Side-chain replacements in a minibinder against a DUF1993 domain-containing protein

Target, a DUF1993 domain-containing protein: MVEASVDVFVPYLGNLSALLDKAAAFAGDRQIDPASLLQARLAPDMFNLIRQVCEANRHAAIACALLAGRTPPVVAESDTDIAGLKARIAATIDVVQSMPREVIEASGDREVVFTFRSGATRAFHGRSMLLTFSLPQFFFHVTTAYDILRHAGVPLAKPDYLRLPR

Starting minibinder: GELQIPYDDYEYMELLEHLKKKLKKLKKKGASEKKIRKVLKKAILAFLREIFKGQGLEDEIEKAADKLLDKFMKKAKKDGFDSN

Folding the sequences together gives this model.
């Protein structure tokens, strides 16, 4: 269970932070206010870049907390700048890494309950939540963040999104 | 300004399904429209407050909740699914 959760979330959160570094460099090189990148979205009914980053962090943190039998942390939209978003990512990595790995490893068949913002709940088993919900949600938001930046002209390519650890 | 509602988000779809289930149960119990609106608005407010909390947007949240509730109730009556 850890290999498919913590060991996936942590490197890809790192990759997301590195995308934001390239966004900052691009904004500086083009004399663009970084706020215009942070407020950009692919469609009017989709989350903007800030929210895509926050949703990726939210799903990683909730998944690992539920797999660890812990209360899910509150992940707030924190910032109007790239440095604040990077600090949020670092904090999420710390939370995910603080979870007891042995409890997560044993969580595959344990019942976990996801609570939606509306207050509705859905019961899963740990493995089914991770594979059918948490990872798809996480990667959707990371990919959408990548696509917002790429669409805005930030010089990104697939290796910036998908860097395999050594 | 108006709140930008993330209609594409998975949790918006889950909100709508949650409201449909609540409406069906309340109708089966014979609840008044006033009671139905109160219960459904509470769920809509929970959703919106989670997305927009900490931004000083409570008046906008209340207005958006009323608009979403009215749209939901109008669609429910037109489609007839509140009778199922």
């Amino acid at each position: 269970m850890v290999e498919a959760s913590v060991d996936v979330f942590v490197p890809y959160l790192g990759n997301l932070s590195a995308l934001l570094d390239k966004a900052a460099a691009f904004a500086g090189d083009r004399q663009i206010d970084p706020a215009s990148l942070l407020q950009a979205r692919l469609a009017p009914d989709m989350f903007n870049l800030i929210r895509q980053v926050c949703e990726a962090n939210r799903h990683a943190a909730i998944a690992c907390a539920l797999l660890a039998g812990r209360t899910p942390p509150v992940v707030a939209e924190s910032d109007t700048d790239i440095a604040g978003l990077k600090a949020r990512i670092a904090a999420t990595i710390d939370v995910v890494q603080s979870m007891p790995r042995e409890v997560i490893e044993a969580s595959g068949d344990r019942e976990v309950v996801f609570t939606f913002r509306s207050g509705a709940t859905r019961a899963f088993h740990g493995r089914s939540m991770l594979l059918t919900f948490s990872l798809p949600q996480f990667f959707f938001h990371v990919t959408t963040a990548y696509d917002i930046l790429r669409h805005a002209g930030v010089p990104l390519a697939k290796p910036d999104y998908l860097r395999l650890p050594r | 300004g108006e709140l930008q509602i993330p209609y594409d988000d998975y949790e918006y779809m889950e909100l709508l399904e949650h409201l449909k289930k609540k409406l069906k149960k309340l109708k089966k119990k014979g609840a008044s429209e006033k009671k139905i609106r109160k219960v459904l608005k509470k769920a809509i407010l929970a959703f919106l407050r989670e997305i927009f909390k900490g931004q000083g947007l409570e008046d906008e949240i209340e207005k958006a909740a009323d608009k979403l509730l009215d749209k939901f109730m109008k669609k429910a009556k037109k489609d007839g699914f509140d009778s199922n």

All structures and outcomes here are computed predictions, not measurements, and real binding may differ.

1. Problem: In the starting parent, binder Ala46 grazes target Arg117 and Ser118, and binder Lys53 grazes target Val74. With A46E and K53L, is predicted binding tightened or loosened? Solution: Loosened, by the look of it. Glu46 only brushes target residues 117 to 119, while Leu53 rests on target Ala76. These contacts do not explain the decline, and the parent stays.

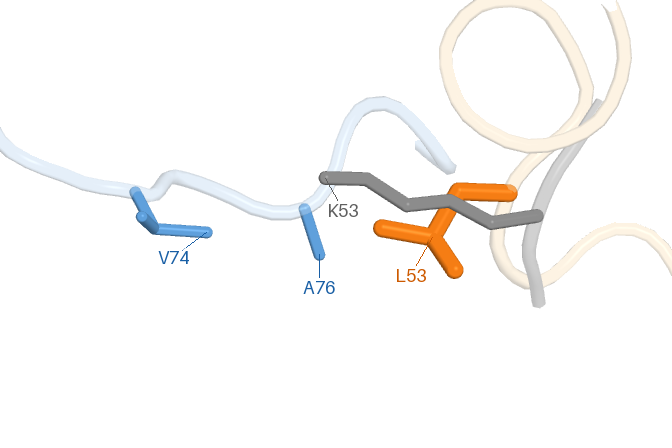
K53L near target Val74 and Ala76, with the old side chain gray, the new one orange and target residues blue. In every panel, a dashed line is a polar contact in that particular model; a bond that most other predictions lack is treated as absent in the text.

2. Problem: Binder Glu14 lies against target Phe116, and binder Ala46 skims target Arg117 and Ser118. What is the expected effect of E14D with A46G on binding? Solution: Strongly negative. The mutant cannot be placed reliably on the target. Aspartate's shorter reach or glycine's tendency to loosen a helix could be responsible.

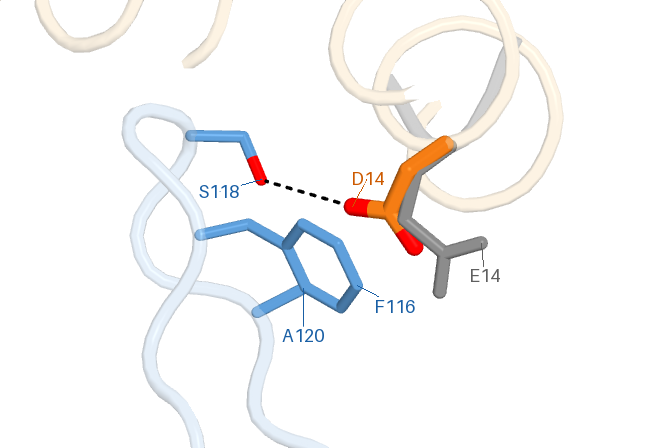
E14D beside target Phe116, Ser118 and Ala120.

3. Problem: In the binder's second helix, Phe47 lightly touches target Arg117 and Ser118, and Glu50 leans on that arginine. Would F47V with E50F be a gain or a loss for binding? Solution: A large predicted loss, with no dependable binding arrangement. Valine is smaller and a poor helix former, and phenylalanine removes a negative charge beside the arginine; either may matter.

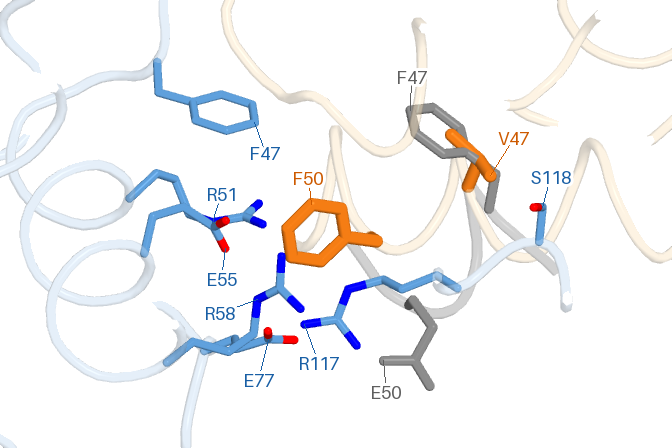
E50F and F47V among target residues including Arg51, Arg117 and Ser118.

4. Problem: Glu11, in the binder's first helix, forms salt bridges with target Arg58 and Arg117, hydrogen-bonds to the latter's backbone, and contacts target Phe116, with target Glu55 nearby. Binder Phe47 grazes target Arg117 and Ser118. Do E11R and F47V tighten or loosen modelled binding? Solution: They loosen it greatly, leaving the binder's placement uncertain. Reversing a charge beside two arginines probably causes repulsion, though F47V may contribute.

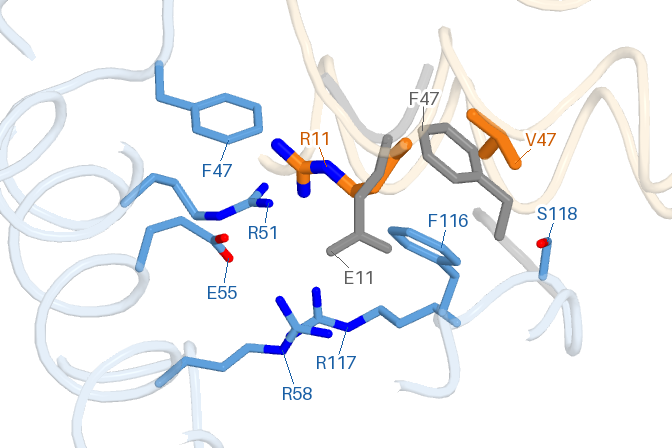
E11R and F47V with target Glu55, Arg58, Phe116 and Arg117.

5. Problem: Binder loop residue Asp9 contacts target Phe47 near the like charge of target Glu55. The binder's own Phe47 brushes target Arg117 and Ser118. What is the effect of D9V with F47L on predicted binding? Solution: Strongly negative. No reliable complex emerges, so contacts offer no explanation. Any relief of charge repulsion is apparently outweighed.

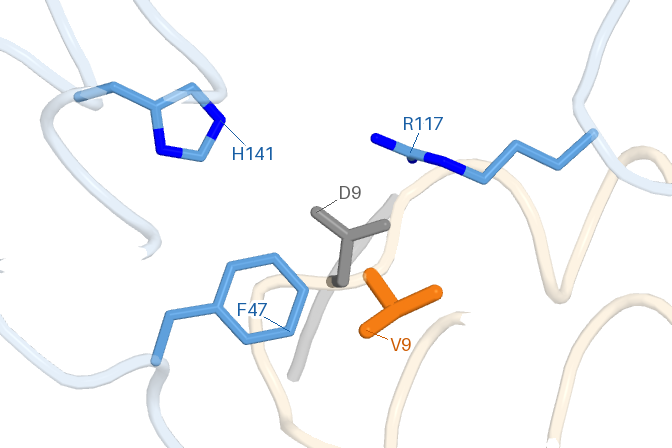
D9V with target Phe47, Arg117 and His141.

6. Problem: Ile51, in the binder's second helix, rests on target Arg117, and binder loop residue Lys53 just reaches target Val74. Would I51L with K53R be a gain or a loss? Solution: A predicted gain in binding, and this mutant becomes the parent. Leu51 contacts both Phe47 and Arg117 of the target, and its backbone hydrogen-bonds to target Arg51. Arg53 settles against target Val74. Both replacements preserve chemical character, so better shape fit is the likely reason.

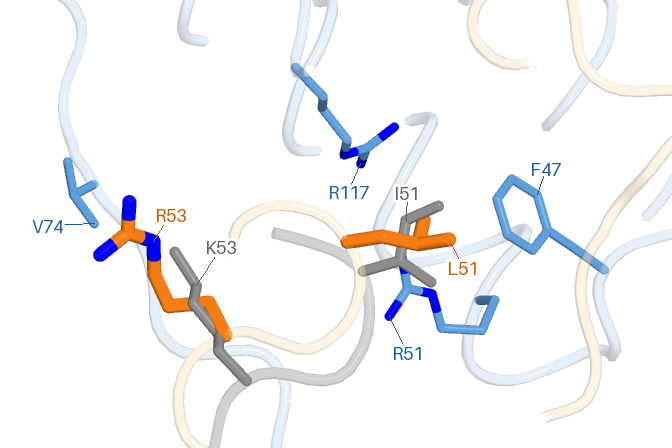
I51L and K53R with target Phe47, Arg51, Val74 and Arg117.

7. Problem: Binder Asp9 touches target Phe47, while binder Leu51 touches target Phe47 and Arg117 and bonds through its backbone to target Arg51. With D9S and L51E, is binding tightened or loosened? Solution: Much loosened, as modelled. Ser9 keeps its contact and Glu51 forms a salt bridge with target Arg51, but leucine's contacts vanish. So do binder Tyr7's backbone bond to target Asp45, binder Glu11's bridge to target Arg117 and binder Arg53's contact with target Val74. One new ion pair seems poor compensation.

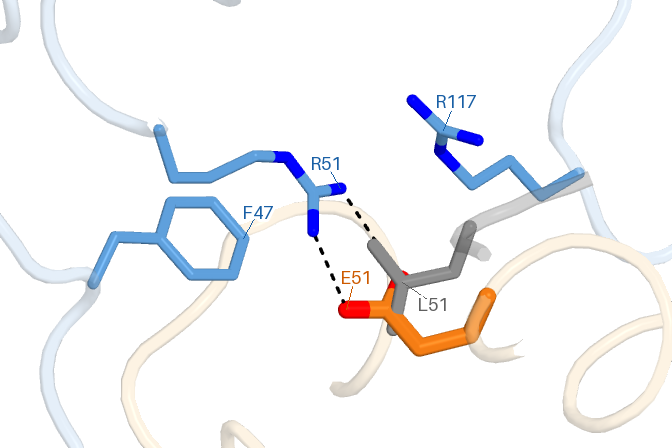
L51E with target Phe47, Arg51 and Arg117.

8. Problem: Binder Leu51 engages target Phe47, Arg51 and Arg117, while its neighbor Phe52 has no consistent target contact. What is the expected effect of L51I with F52Y on binding? Solution: Negative. Ile51 still touches target Phe47 and Arg117 but lacks the backbone bond to target Arg51, and binder Arg53 loses its hold on target Val74. Tyr52 gains no steady contact. Isoleucine's branching near the backbone may fit less well, although F52Y could act indirectly.

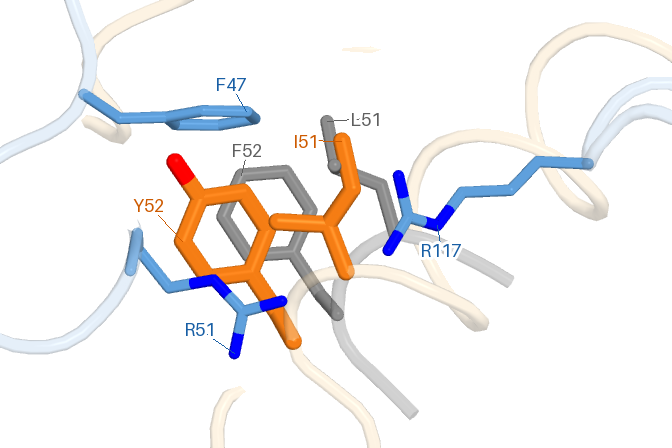
L51I and F52Y with target Phe47, Arg51 and Arg117.

9. Problem: Binder loop residue Pro6 sits on target Phe47. Binder Glu14 contacts target Phe116 and hydrogen-bonds to target Ser118. Would P6I with E14Y be a gain or a loss for binding? Solution: A large computed loss, without a trustworthy placement. The loop may need proline's rigidity, or tyrosine may fit poorly where glutamate sat.

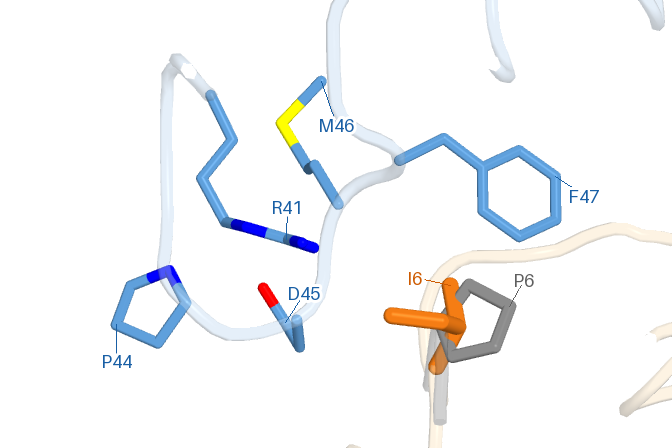
P6I with target Arg41, Asp45, Met46 and Phe47.

10. Problem: Binder Phe47 now lies against target Arg117, and binder loop residue Leu57 has no regular target partner. With F47Y and L57K, is predicted binding tightened or loosened? Solution: Tightened, it appears, and both replacements pass into the new parent. Tyr47 contacts target Arg117 and Ser118, and binder Gln55 meets target Ser78. Tyrosine plausibly suits this polar loop, although Lys57 could help despite making no steady contact.

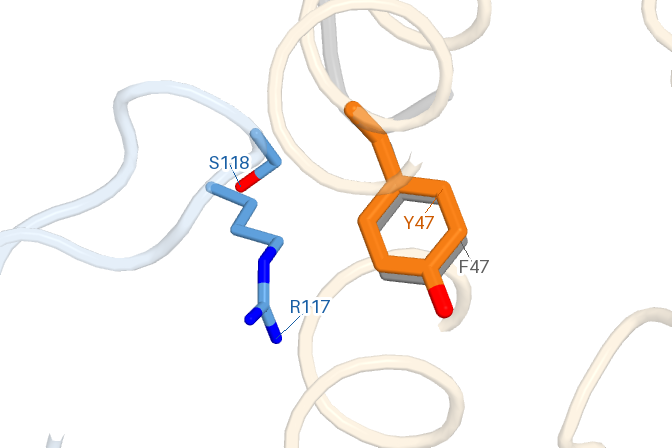
F47Y beside target Arg117 and Ser118.

11. Problem: Binder Glu11 pairs with target Arg58 and Arg117, and binder Glu50 also touches target Arg117. What is the effect of E11A with E50K on binding? Solution: Strongly negative, in the prediction. No dependable complex results. Removing two acids and adding a positive charge probably conflicts with these arginines, but the replacements' shares cannot be separated.

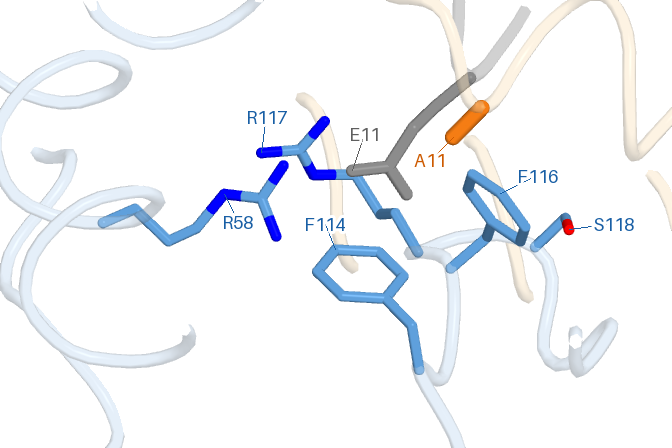
E11A with target Arg58, Phe116 and Arg117.

12. Problem: Binder loop residue Gln4 hydrogen-bonds to target Arg41, and binder Leu51 engages target Phe47, Arg51 and Arg117. Would Q4I with L51Y be a gain or a loss? Solution: A large loss in expected binding. Ile4 gives up the hydrogen bond and merely brushes target Pro44. Tyr51 keeps leucine's contacts and also presses on target Arg51. Despite some added packing elsewhere, binder Asp8 loses its backbone bond and packing with target Asp45, suggesting that the binder's opening loop is disturbed.

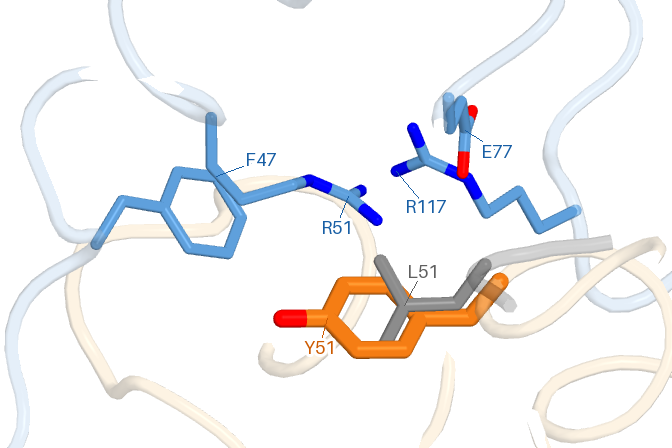
L51Y with target Phe47, Arg51, Glu77 and Arg117.

13. Problem: Binder Gln4 bonds to target Arg41, and His18, in the binder's first helix, rests on target Ala120. With Q4D and H18Y, is modelled binding tightened or loosened? Solution: Seemingly neither, so the parent stays. Asp4 forms a salt bridge with target Arg41, and Tyr18 covers target Ser118 and Ala120. The two effects may be small or may cancel.

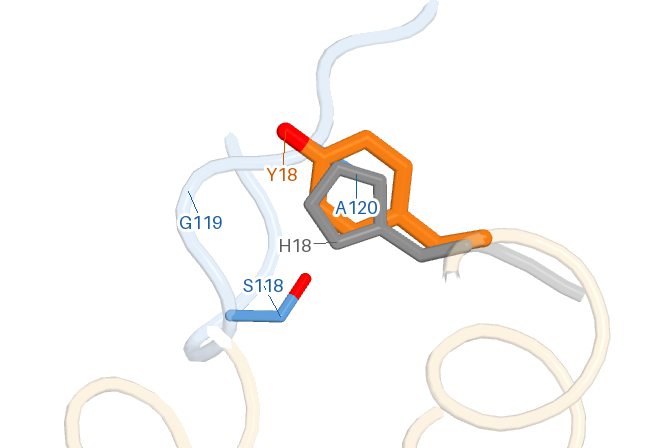
H18Y beside target Ser118, Gly119 and Ala120.

14. Problem: Binder Pro6 touches target Phe47, and Tyr10, in the binder's first helix, nestles against target Phe116 and Phe133. What is the predicted effect of P6W with Y10S on binding? Solution: Negative. Trp6 spreads over target Asp45, Met46, Phe47 and Arg51, Ser10 hydrogen-bonds to target Gln137, and further contacts appear elsewhere. Losing tyrosine's aromatic packing may outweigh all these, or tryptophan may strain the loop.

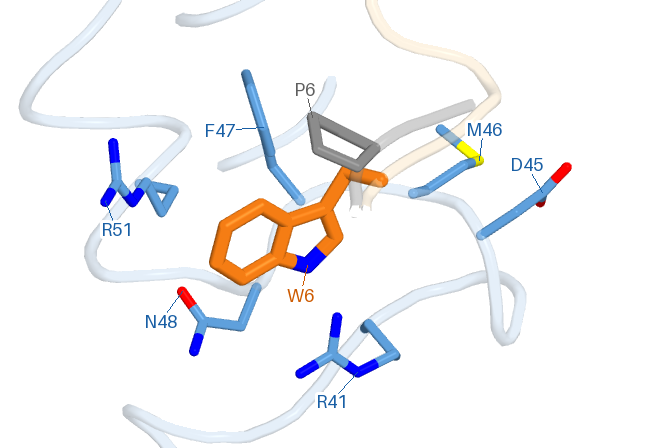
P6W with target Asp45, Met46, Phe47 and Arg51.

15. Problem: Binder His18 contacts target Ala120, and binder Glu50 leans on target Arg117. Would H18Y with E50S be a gain or a loss for binding? Solution: A predicted gain, and both are kept. Tyr18 adds target Ser118, while Ser50 hydrogen-bonds to target Arg117 through both side chain and backbone. Binder Glu11 trades its bridge to that arginine for packing, and binder Ala46 and Leu51 settle onto target Ser118 and Arg51, respectively. Since H18Y with Q4D is neutral, serine's fit may be decisive, but no mutant isolates it.

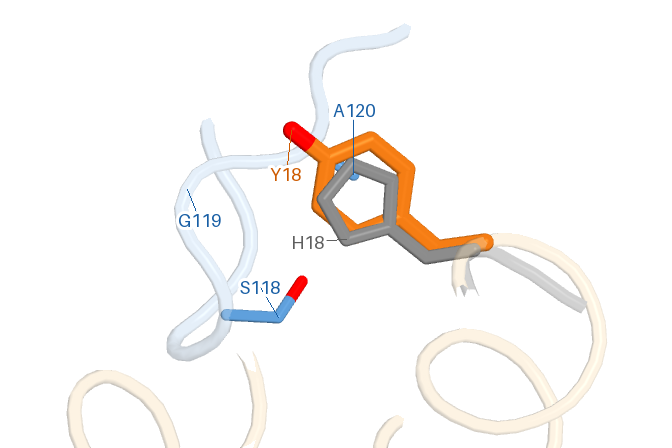
H18Y with target Ser118, Gly119 and Ala120.

The best design overall is mutant 15, which carries H18Y, F47Y, E50S, I51L, K53R and L57K. It has a confidently modelled interface and is predicted to bind far better than the starting minibinder.

Final sequence: GELQIPYDDYEYMELLEYLKKKLKKLKKKGASEKKIRKVLKKAILAYLRSLFRGQGKEDEIEKAADKLLDKFMKKAKKDGFDSN

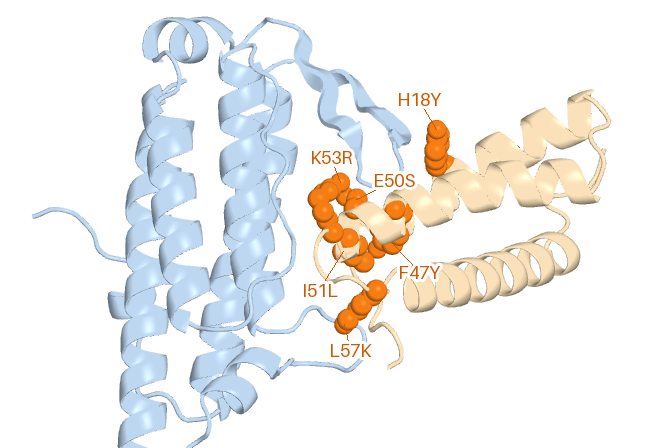
The whole final complex, with the target pale blue, the binder pale orange and side chains that differ from the start as orange spheres.

The predictions favor a binder whose opening loop follows target Asp45, Met46 and Phe47. Binder Tyr7 and Asp8 supply backbone hydrogen bonds, while binder Pro6 and Asp9 meet the target's aromatic ring. In the binder's first helix, they favor aromatic Tyr10 against target Phe116 and Phe133, acidic Glu11 beside target Arg58 and Arg117, and Glu14 reaching target Phe116.

Around target Arg117 and Ser118, the favored binder offers tyrosines at 18 and 47 and a small hydrogen-bonding serine at 50. Leucine at 51 links target Phe47, Arg51 and Arg117, and arginine at 53 lies along target Val74, Ala76 and Glu77.

Because replacements come in pairs, warnings about single positions are tentative. The predictions disfavor mutants that remove the binder's acid at 11, replace its Pro6, Asp9, Tyr10 or Glu14, lose its ring at 47, exchange its Ala46 for glycine or glutamate, or put glutamate, isoleucine or tyrosine at 51. They tend to favor added contacts when the existing backbone bonds and aromatic packing survive.